Mutating a nanobody against a bacterial helix-turn-helix protein

A glutamate on one helix of the target had three nanobody side chains gathered around it: two tyrosines and a valine. The target was a helix-turn-helix protein from Pseudomonadota, and the surrounding site mixed charged residues with small hydrophobic patches. All structures and binding effects described here were computed, and only experiments could confirm them.

The target sequence: MIRFKLRELMQEKAFREGRRIPYDEVSQATEISRTTLSKMVNQRGYNTTTDNLSRLCKFFGCSLGELAEYVEME

The starting nanobody: ELQLVESGGGLVQAGGSLTVSCAASGFTVSDYNMHWSRQAPGKERELVATIYDNGYTVYADTVKGRFTISRDNAKNTLYLQMNSLKPEDTAMYYCARYIGRGRPPYYWGQGTQVTVSG

Co-folded model of the target and the binder:
């Protein structure tokens, strides 16, 4: 399944900028709903679009591999 | 060649207003998330304002309601309108194109000094 490293990226952005990064800011800047962002954080294997992945990569300034990883199912 | 040139700084009285500008060349400002940061002597850099490529803006709590970030795409220029200035706003102001995780944040140009006298 695919796990999204969204929480980790938000934590790193918060550290670099010296502030909290609210989900509402991510949602507004990427035009991805807060519900979708929450599911990407909390549900492994959540199905999303490549457009959403592209928007998140642009927002964080990261590669796709920094945003997502393949996890073997148990 | 990528360049960012800040200008418009100066000396202003507390309660006054000032607009600083950042002329960009080598890239289109509206295609990137753009930032203003500031650094006072002996202090760490502080992110002041961000304008995301879709136009959404965010501000540091210390300047919210007083500062406005904007851009003029025809002039490829980023602006920071600063109102109700306080002595605590005294700093060197830098515009930046922030690249994010895995890349260092960076500031281009020499910055522009804003000095607020009480």
């Amino acid at each position: 399944m695919i796990r999204f490293k969204l929480r980790e990226l938000m934590q790193e952005k918060a550290f670099r900028e010296g502030r909290r990064i609210p989900y509402d800011e991510v949602s507004q800047a990427t035009e991805i709903s807060r519900t979708t962002l929450s599911k990407m954080v909390n549900q492994r294997g959540y199905n999303t679009t490549t457009d959403n992945l592209s928007r998140l990569c642009k927002f964080f300034g990261c590669s796709l591999g920094e945003l997502a990883e393949y996890v073997e199912m148990e | 060649e990528l360049q960012l040139v800040e200008s418009g700084g100066g000396l202003v009285q507390a309660g006054g207003s000032l607009t600083v500008s950042c002329a960009a060349s080598g890239f289109t400002v509206s295609d990137y998330n753009m930032h203003w940061s500031r650094q006072a002597p002996g202090k760490e850099r502080e992110l002041v304002a961000t304008i995301y490529d879709n136009g959404y803006t965010v501000y540091a709590d210390t300047v919210k309601g007083r500062f406005t970030i904007s851009r003029d795409n025809a002039k490829n220029t980023l602006y920071l309108q600063m109102n109700s200035l306080k002595p605590e706003d005294t700093a060197m102001y830098y515009c930046a194109r922030y690249i994010g995780r895995g890349r260092p944040p960076y500031y281009w140009g020499q910055g522009t000094q804003v000095t607020v006298s009480g």

Residues are numbered sequentially along each chain, without an antibody numbering scheme. At the start, the binder's CDR2 loop supplied most of the contacts, placing Tyr52, Tyr56 and Val58 around that glutamate, target Glu25. Binder Asn54 reached target Glu31, and binder Asp31 and Asp53 both engaged target Lys58. CDR3 lay against the target helix bearing Leu9, Glu12 and Arg16, while the framework's Leu47 rested on target Glu17. Each variant was made from the best design so far, the incumbent, and compared with it.

The first variant carried Arg101Trp in CDR3. The arginine had lain against target Leu9 and Glu12, forming a salt bridge with the latter. This variant was predicted to bind better and became the incumbent. Tryptophan gave up the salt bridge but kept both neighbours and also reached target Glu66. Its broad ring may have covered enough surface to repay the loss, since an exposed charge pair competes with water and often contributes little.

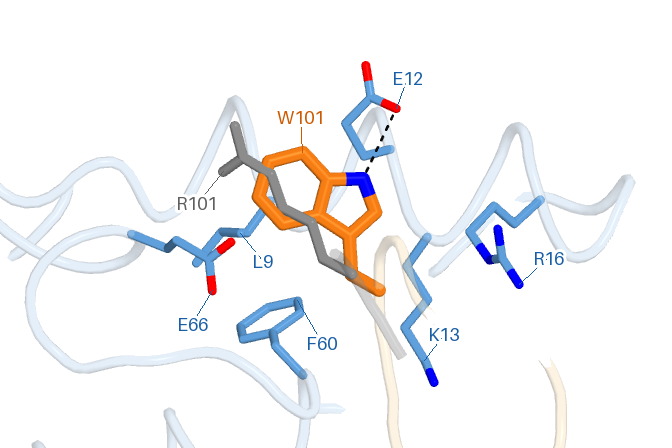
Arg101Trp, with the old side chain in gray, the new one in orange, and target residues including Leu9, Glu12 and Glu66 in blue. The close-ups each come from a single predicted structure, whose polar contacts are dashed; the discussion ignores those that don't recur across predictions.

Tyr98Asp and Gly102Ala came together, at two CDR3 positions that had only grazed target Arg16. Predicted binding was about the same, and neither mutation was kept. Asp98 found no lasting partner, while Ala102 settled against target Cys62. Both changes might have been harmless, or a gain at one might have hidden a loss at the other.

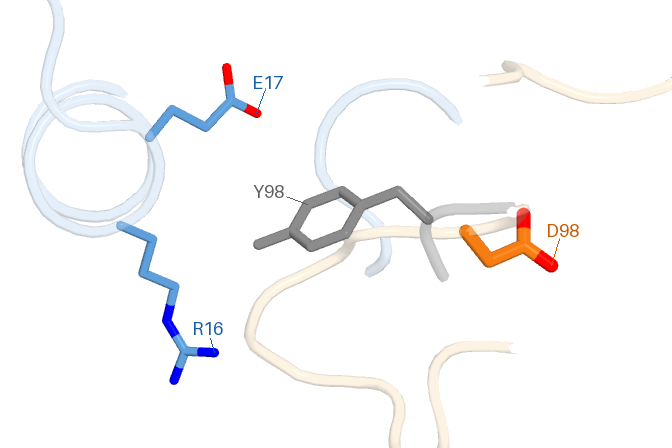
Tyr98Asp beside target Arg16 and Glu17.

In CDR2, Tyr52Lys replaced a tyrosine that hydrogen-bonded to target Glu25 and fitted against Glu25, Ala29 and Phe59. The predicted effect was strongly negative. The variant could not be placed reliably on the target, so there were no new contacts to inspect. Lysine can pair with a glutamate, but its flexible chain was probably a poor substitute for a flat ring holding a hydroxyl in position.

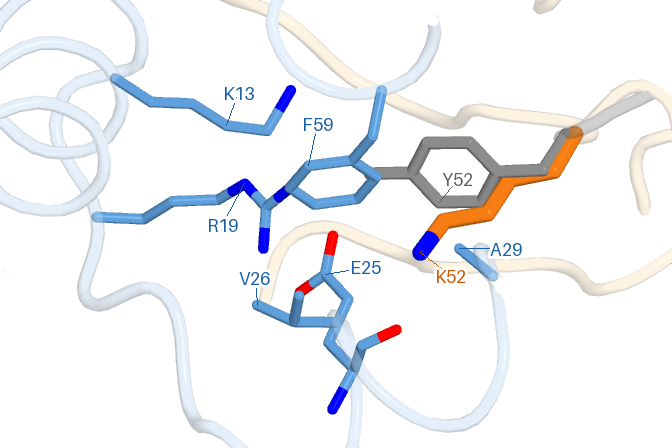
Tyr52Lys laid onto the incumbent's pose, near target Lys13, Glu25, Ala29 and Phe59.

Tyr56Gln altered the nearby tyrosine, which had rested on target Glu25 and Gln28. By the model, this variant was far less likely to bind, and its position on the target was uncertain. Glutamate and glutamine have nonpolar methylene groups beneath their polar tips, and an aromatic ring may have covered these better than an amide could.

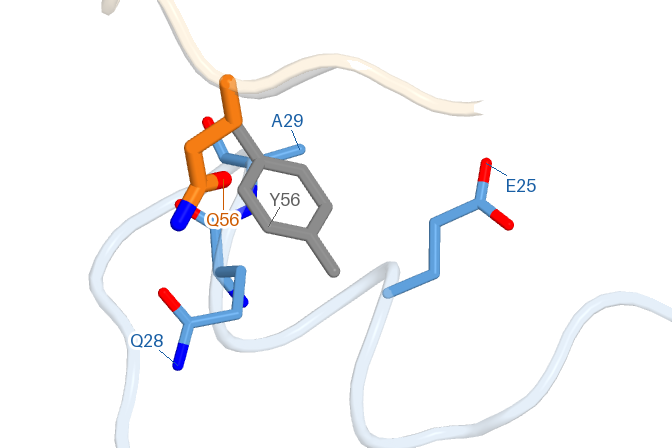
Tyr56Gln superimposed on the incumbent's pose, with target Glu25, Gln28 and Ala29.

Tyr56Ser exchanged the same ring over target Glu25 and Gln28 for a small side chain that also ends in a hydroxyl. The variant was predicted to bind much worse. No dependable complex emerged. Serine's hydroxyl sits close to the backbone, so it presumably could not span the gap that tyrosine had filled.

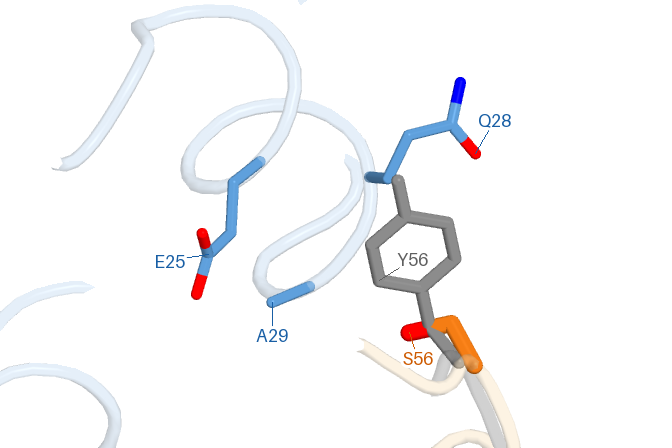
Tyr56Ser laid onto the incumbent's pose, facing target Glu25, Gln28 and Ala29.

Back in CDR3, Gly100Asp put an acidic side chain on a residue that had lightly brushed target Phe60 and Gly61. The predicted effect was neutral, and the incumbent kept its glycine. The aspartate made no persistent contact with the target, which suggested that it had little to gain or disturb there.

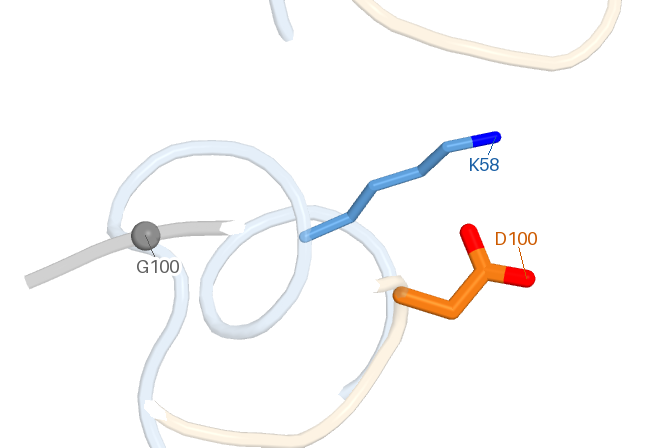
Gly100Asp near target Lys58, with the earlier binder laid onto the new pose.

Tyr98Ser changed, on its own, the tyrosine that skimmed target Arg16. This variant was far less likely to bind, by the model. Serine had no stable contact with the target, but losing so faint an interaction did not explain so large a drop. The ring may have helped shape CDR3, although aspartate had been tolerated here when accompanied by Ala102.

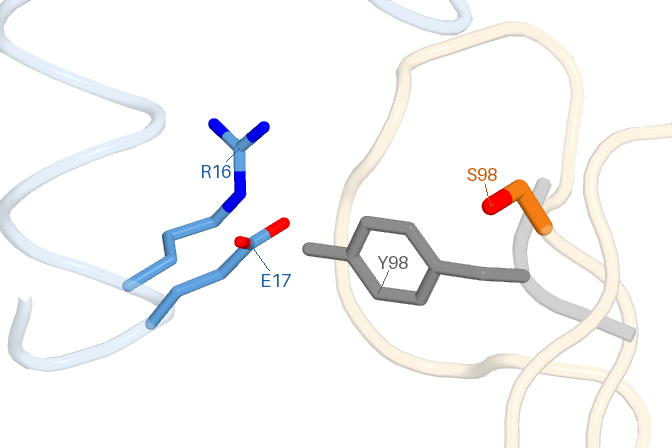
Tyr98Ser alongside target Arg16 and Glu17.

Tyr98Phe took only the hydroxyl from that tyrosine at the edge of target Arg16. The predicted effect was positive, and Phe98 joined Trp101 in the incumbent. The ring now lay against target Phe60 and Gly61, where a helix gives way to a loop. Without a hydroxyl needing water or a hydrogen-bond partner, it could probably settle more easily on this largely nonpolar patch.

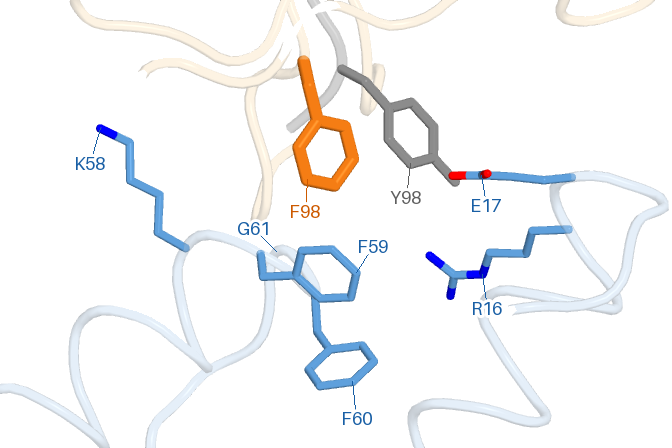
Tyr98Phe among target residues including Arg16, Phe59, Phe60 and Gly61.

Next came Asn54Phe in CDR2. In the incumbent, the asparagine touched target Ala29 and hydrogen-bonded to Glu31 and to the backbone of Gln28 and Ala29. The variant was predicted to bind far worse. Phenylalanine leaned on target Thr30 and Glu31, and the hydrogen bonds were gone. Backbone groups near the end of a helix often need outside partners, which a small amide can supply and a phenyl ring cannot, and that was the likely cost.

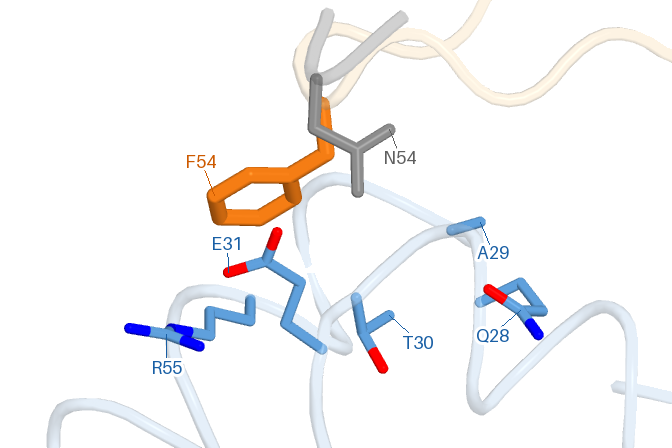
Asn54Phe next to target Gln28, Ala29, Thr30 and Glu31.

Tyr56Lys brought a positive charge to the spot where the tyrosine covered target Glu25 and Gln28. Binding became much less likely, by the model, and no trustworthy arrangement of the two proteins was found. Any attraction to Glu25 apparently fell short. With glutamine and serine faring similarly, the simplest reading was that this position depended on the tyrosine's broad surface.

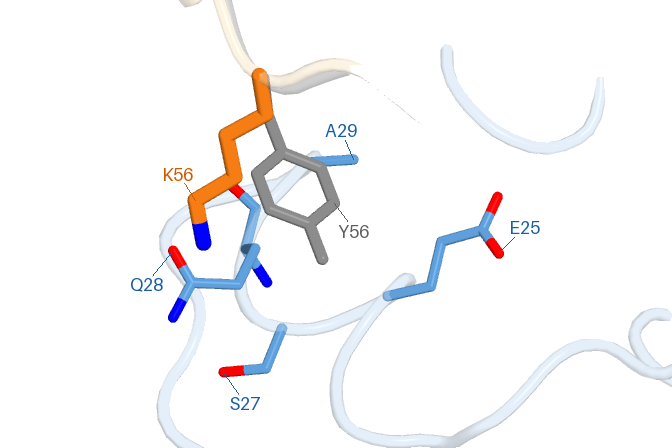
Tyr56Lys overlaid on the incumbent's pose, with target Glu25, Ser27, Gln28 and Ala29.

Asn54Met was paired with Phe98Gln, changing both the asparagine bonded to target Gln28, Ala29 and Glu31 and the ring lying on target Phe60 and Gly61. Their combined predicted effect was negative, so the incumbent stood. Met54 touched the same neighbours as the asparagine but without hydrogen bonds. Gln98 traded the ring's contacts for a hydrogen bond to the backbone of target Lys58. Either exchange could have been costly, and the pair did not separate them.

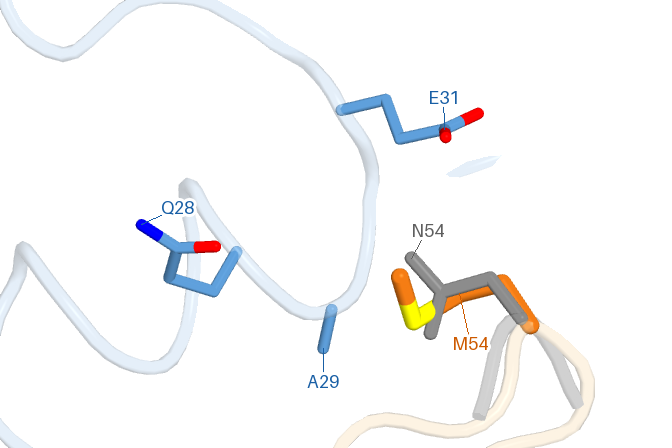
Asn54Met against target Gln28, Ala29 and Glu31.

Tyr52Phe retained the ring that sat against target Glu25, Ala29 and Phe59 and removed the hydroxyl available to bond with Glu25. The variant was predicted to bind much worse, with no well-defined placement on the target. Because only the hydroxyl differed, its hydrogen bond was probably important. The same substitution had helped at binder position 98, where the tyrosine made no hydrogen bond to the target.

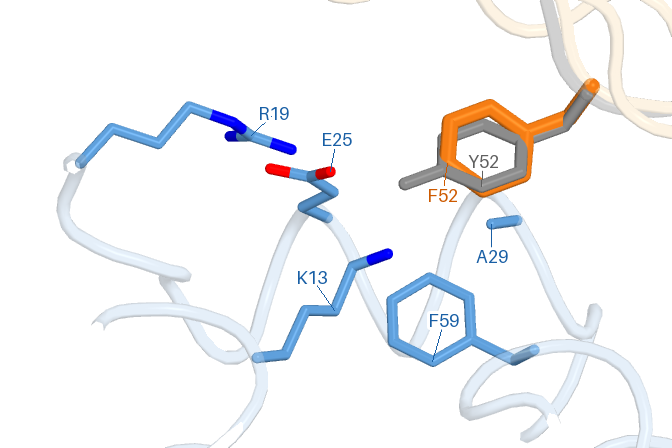
Tyr52Phe laid onto the incumbent's pose, beside target Lys13, Glu25, Ala29 and Phe59.

Tyr52Ser made the complementary change, keeping a hydroxyl while removing the ring from target Glu25, Ala29 and Phe59. The predicted effect was large and negative. The model again gave no reliable complex. Serine was probably too short to carry its hydroxyl to Glu25, and it would have left the adjoining hydrophobic surface uncovered.

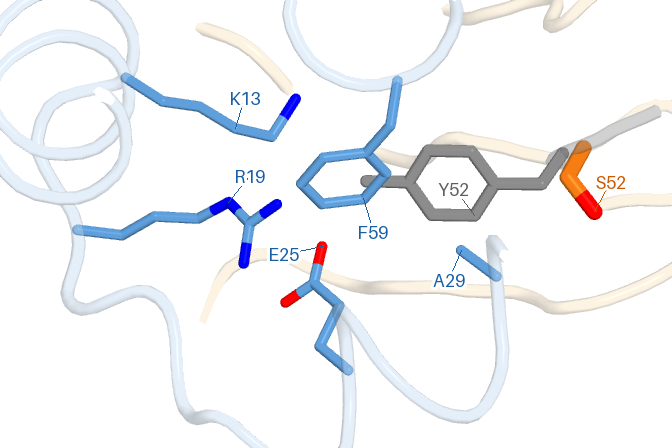
Tyr52Ser superimposed on the incumbent's pose, near target Lys13, Glu25, Ala29 and Phe59.

With Tyr52Arg, a long hydrogen-bond donor with a flat, charged tip took the tyrosine's place by target Glu25, Ala29 and Phe59. By the model, the variant was far less likely to bind, and its docking remained unresolved. Arginine may have fitted the space poorly, and the target's nearby Lys13 and Arg19 could have made another positive charge unwelcome.

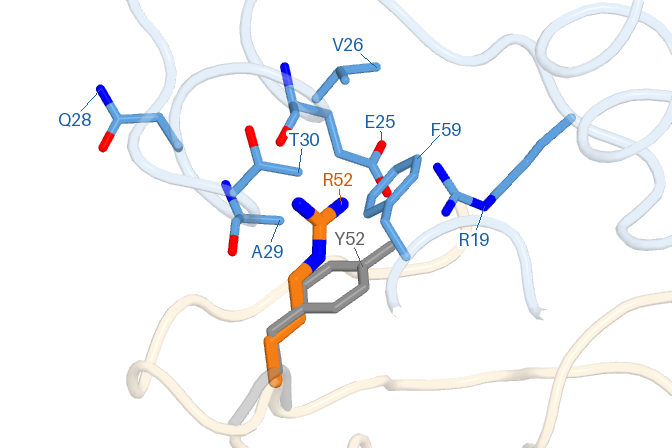
Tyr52Arg overlaid on the incumbent's pose, with target residues including Arg19, Glu25, Ala29 and Phe59.

Another variant combined Asn33Gln in CDR1 with Trp101Arg in CDR3. The asparagine had made only glancing contact with target Lys58 and Phe59, and in this incumbent the tryptophan merely brushed target Gly61, Cys62 and Glu66. The pair was predicted to bind better, and both mutations were carried forward with Phe98.

Gln33, longer by one methylene, hydrogen-bonded to the backbone of target Phe59. The restored Arg101 lay against target Leu9 and Cys62, formed salt bridges with Glu12 and Glu66, and made a backbone-to-backbone hydrogen bond with Gly61. Elsewhere, binder Tyr52 gained a hydrogen bond to target Lys13, and binder Phe98 and Pro105 closed on target Arg16. The whole interface seemed to have seated more snugly, but neither mutation could be credited alone, particularly as tryptophan had outranked arginine in the starting design.

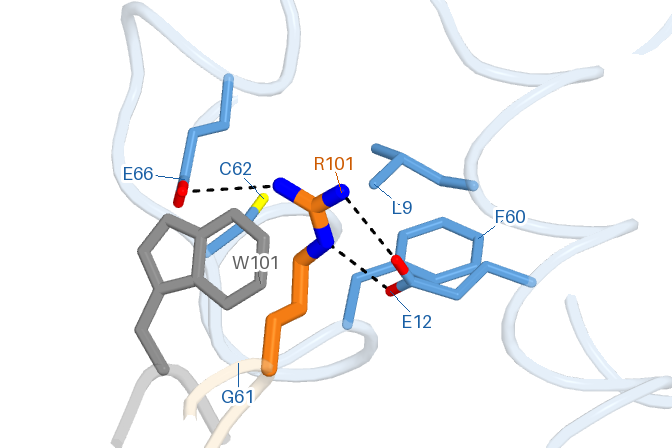
Trp101Arg among target Leu9, Glu12, Gly61, Cys62 and Glu66, with the earlier binder laid onto the new pose.

Tyr52Gly and Tyr106Glu were then applied together. Tyr52 now bonded to target Lys13 and Glu25 while resting on Ala29 and Phe59, and Tyr106 in CDR3 lay against target Arg16. The predicted effect was strongly negative, and no credible bound structure resulted. Losing Tyr52 could have been enough, given the other substitutions there, so the effect of Glu106 remained unknown.

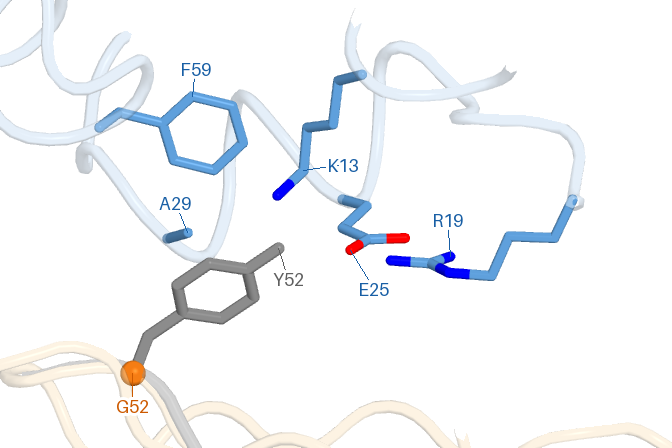
Tyr52Gly laid onto the incumbent's pose, with target Lys13, Arg19, Glu25, Ala29 and Phe59.

Arg101Ser shortened the side chain that bridged target Glu12 and Glu66 and touched Leu9 and Cys62, at a residue whose backbone bonded to Gly61. The variant was about as likely to bind, by the model, and the incumbent stayed. Serine preserved only the backbone hydrogen bond. The salt bridges therefore seemed to add little overall, perhaps because taking charges out of water and immobilizing a long side chain cost about as much as the pairing returned.

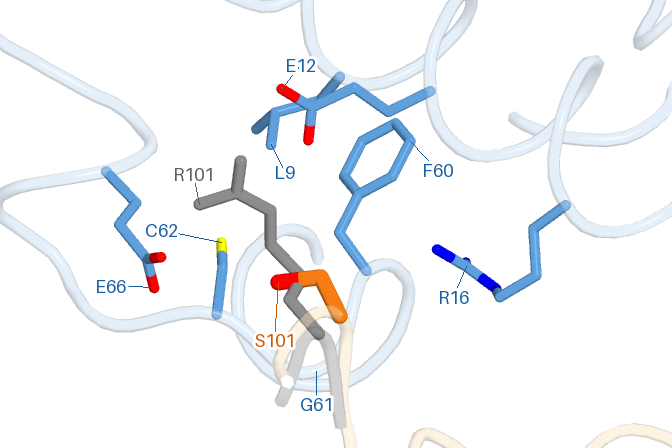
Arg101Ser near target Leu9, Glu12, Gly61, Cys62 and Glu66.

The best design overall was the one produced by Asn33Gln and Trp101Arg. Since position 101 had returned to arginine, it differed from the start only by Asn33Gln and Tyr98Phe. It was predicted to bind far better than the starting nanobody, and its interface was modelled with confidence.

Its sequence: ELQLVESGGGLVQAGGSLTVSCAASGFTVSDYQMHWSRQAPGKERELVATIYDNGYTVYADTVKGRFTISRDNAKNTLYLQMNSLKPEDTAMYYCARFIGRGRPPYYWGQGTQVTVSG

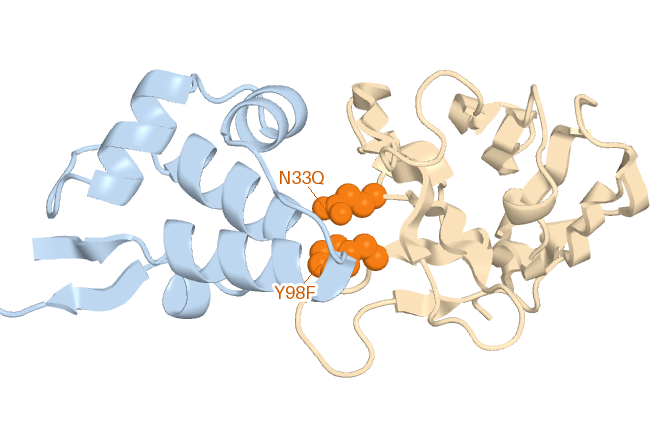
The whole final complex, with the target in pale blue, the binder in pale orange, and the side chains from Asn33Gln and Tyr98Phe as orange spheres.

Against this target, the predictions favored a binder anchored by CDR2. Position 52 called for tyrosine, with its ring on target Ala29 and Phe59 and its hydroxyl by Lys13 and Glu25. Position 56 also favored tyrosine, spread over target Glu25 and Gln28, although no other aromatic residue was tried there. Position 54 did best with asparagine, a compact hydrogen-bonding partner for the target backbone and Glu31. Beyond CDR2, the preferred design had a nonpolar ring at position 98 against target Phe60 and Gly61, and a glutamine at position 33 reaching the backbone of target Phe59, though that glutamine arrived as part of a pair.

Binder positions 100 and 101 were more forgiving, and at 101 a backbone hydrogen bond to target Gly61 appeared sufficient in the final setting. The predictions argued against replacing either Tyr52 or Tyr56, even with a positive charge near target Glu25, against a bulky hydrophobic residue at position 54, and against cutting position 98 down to serine.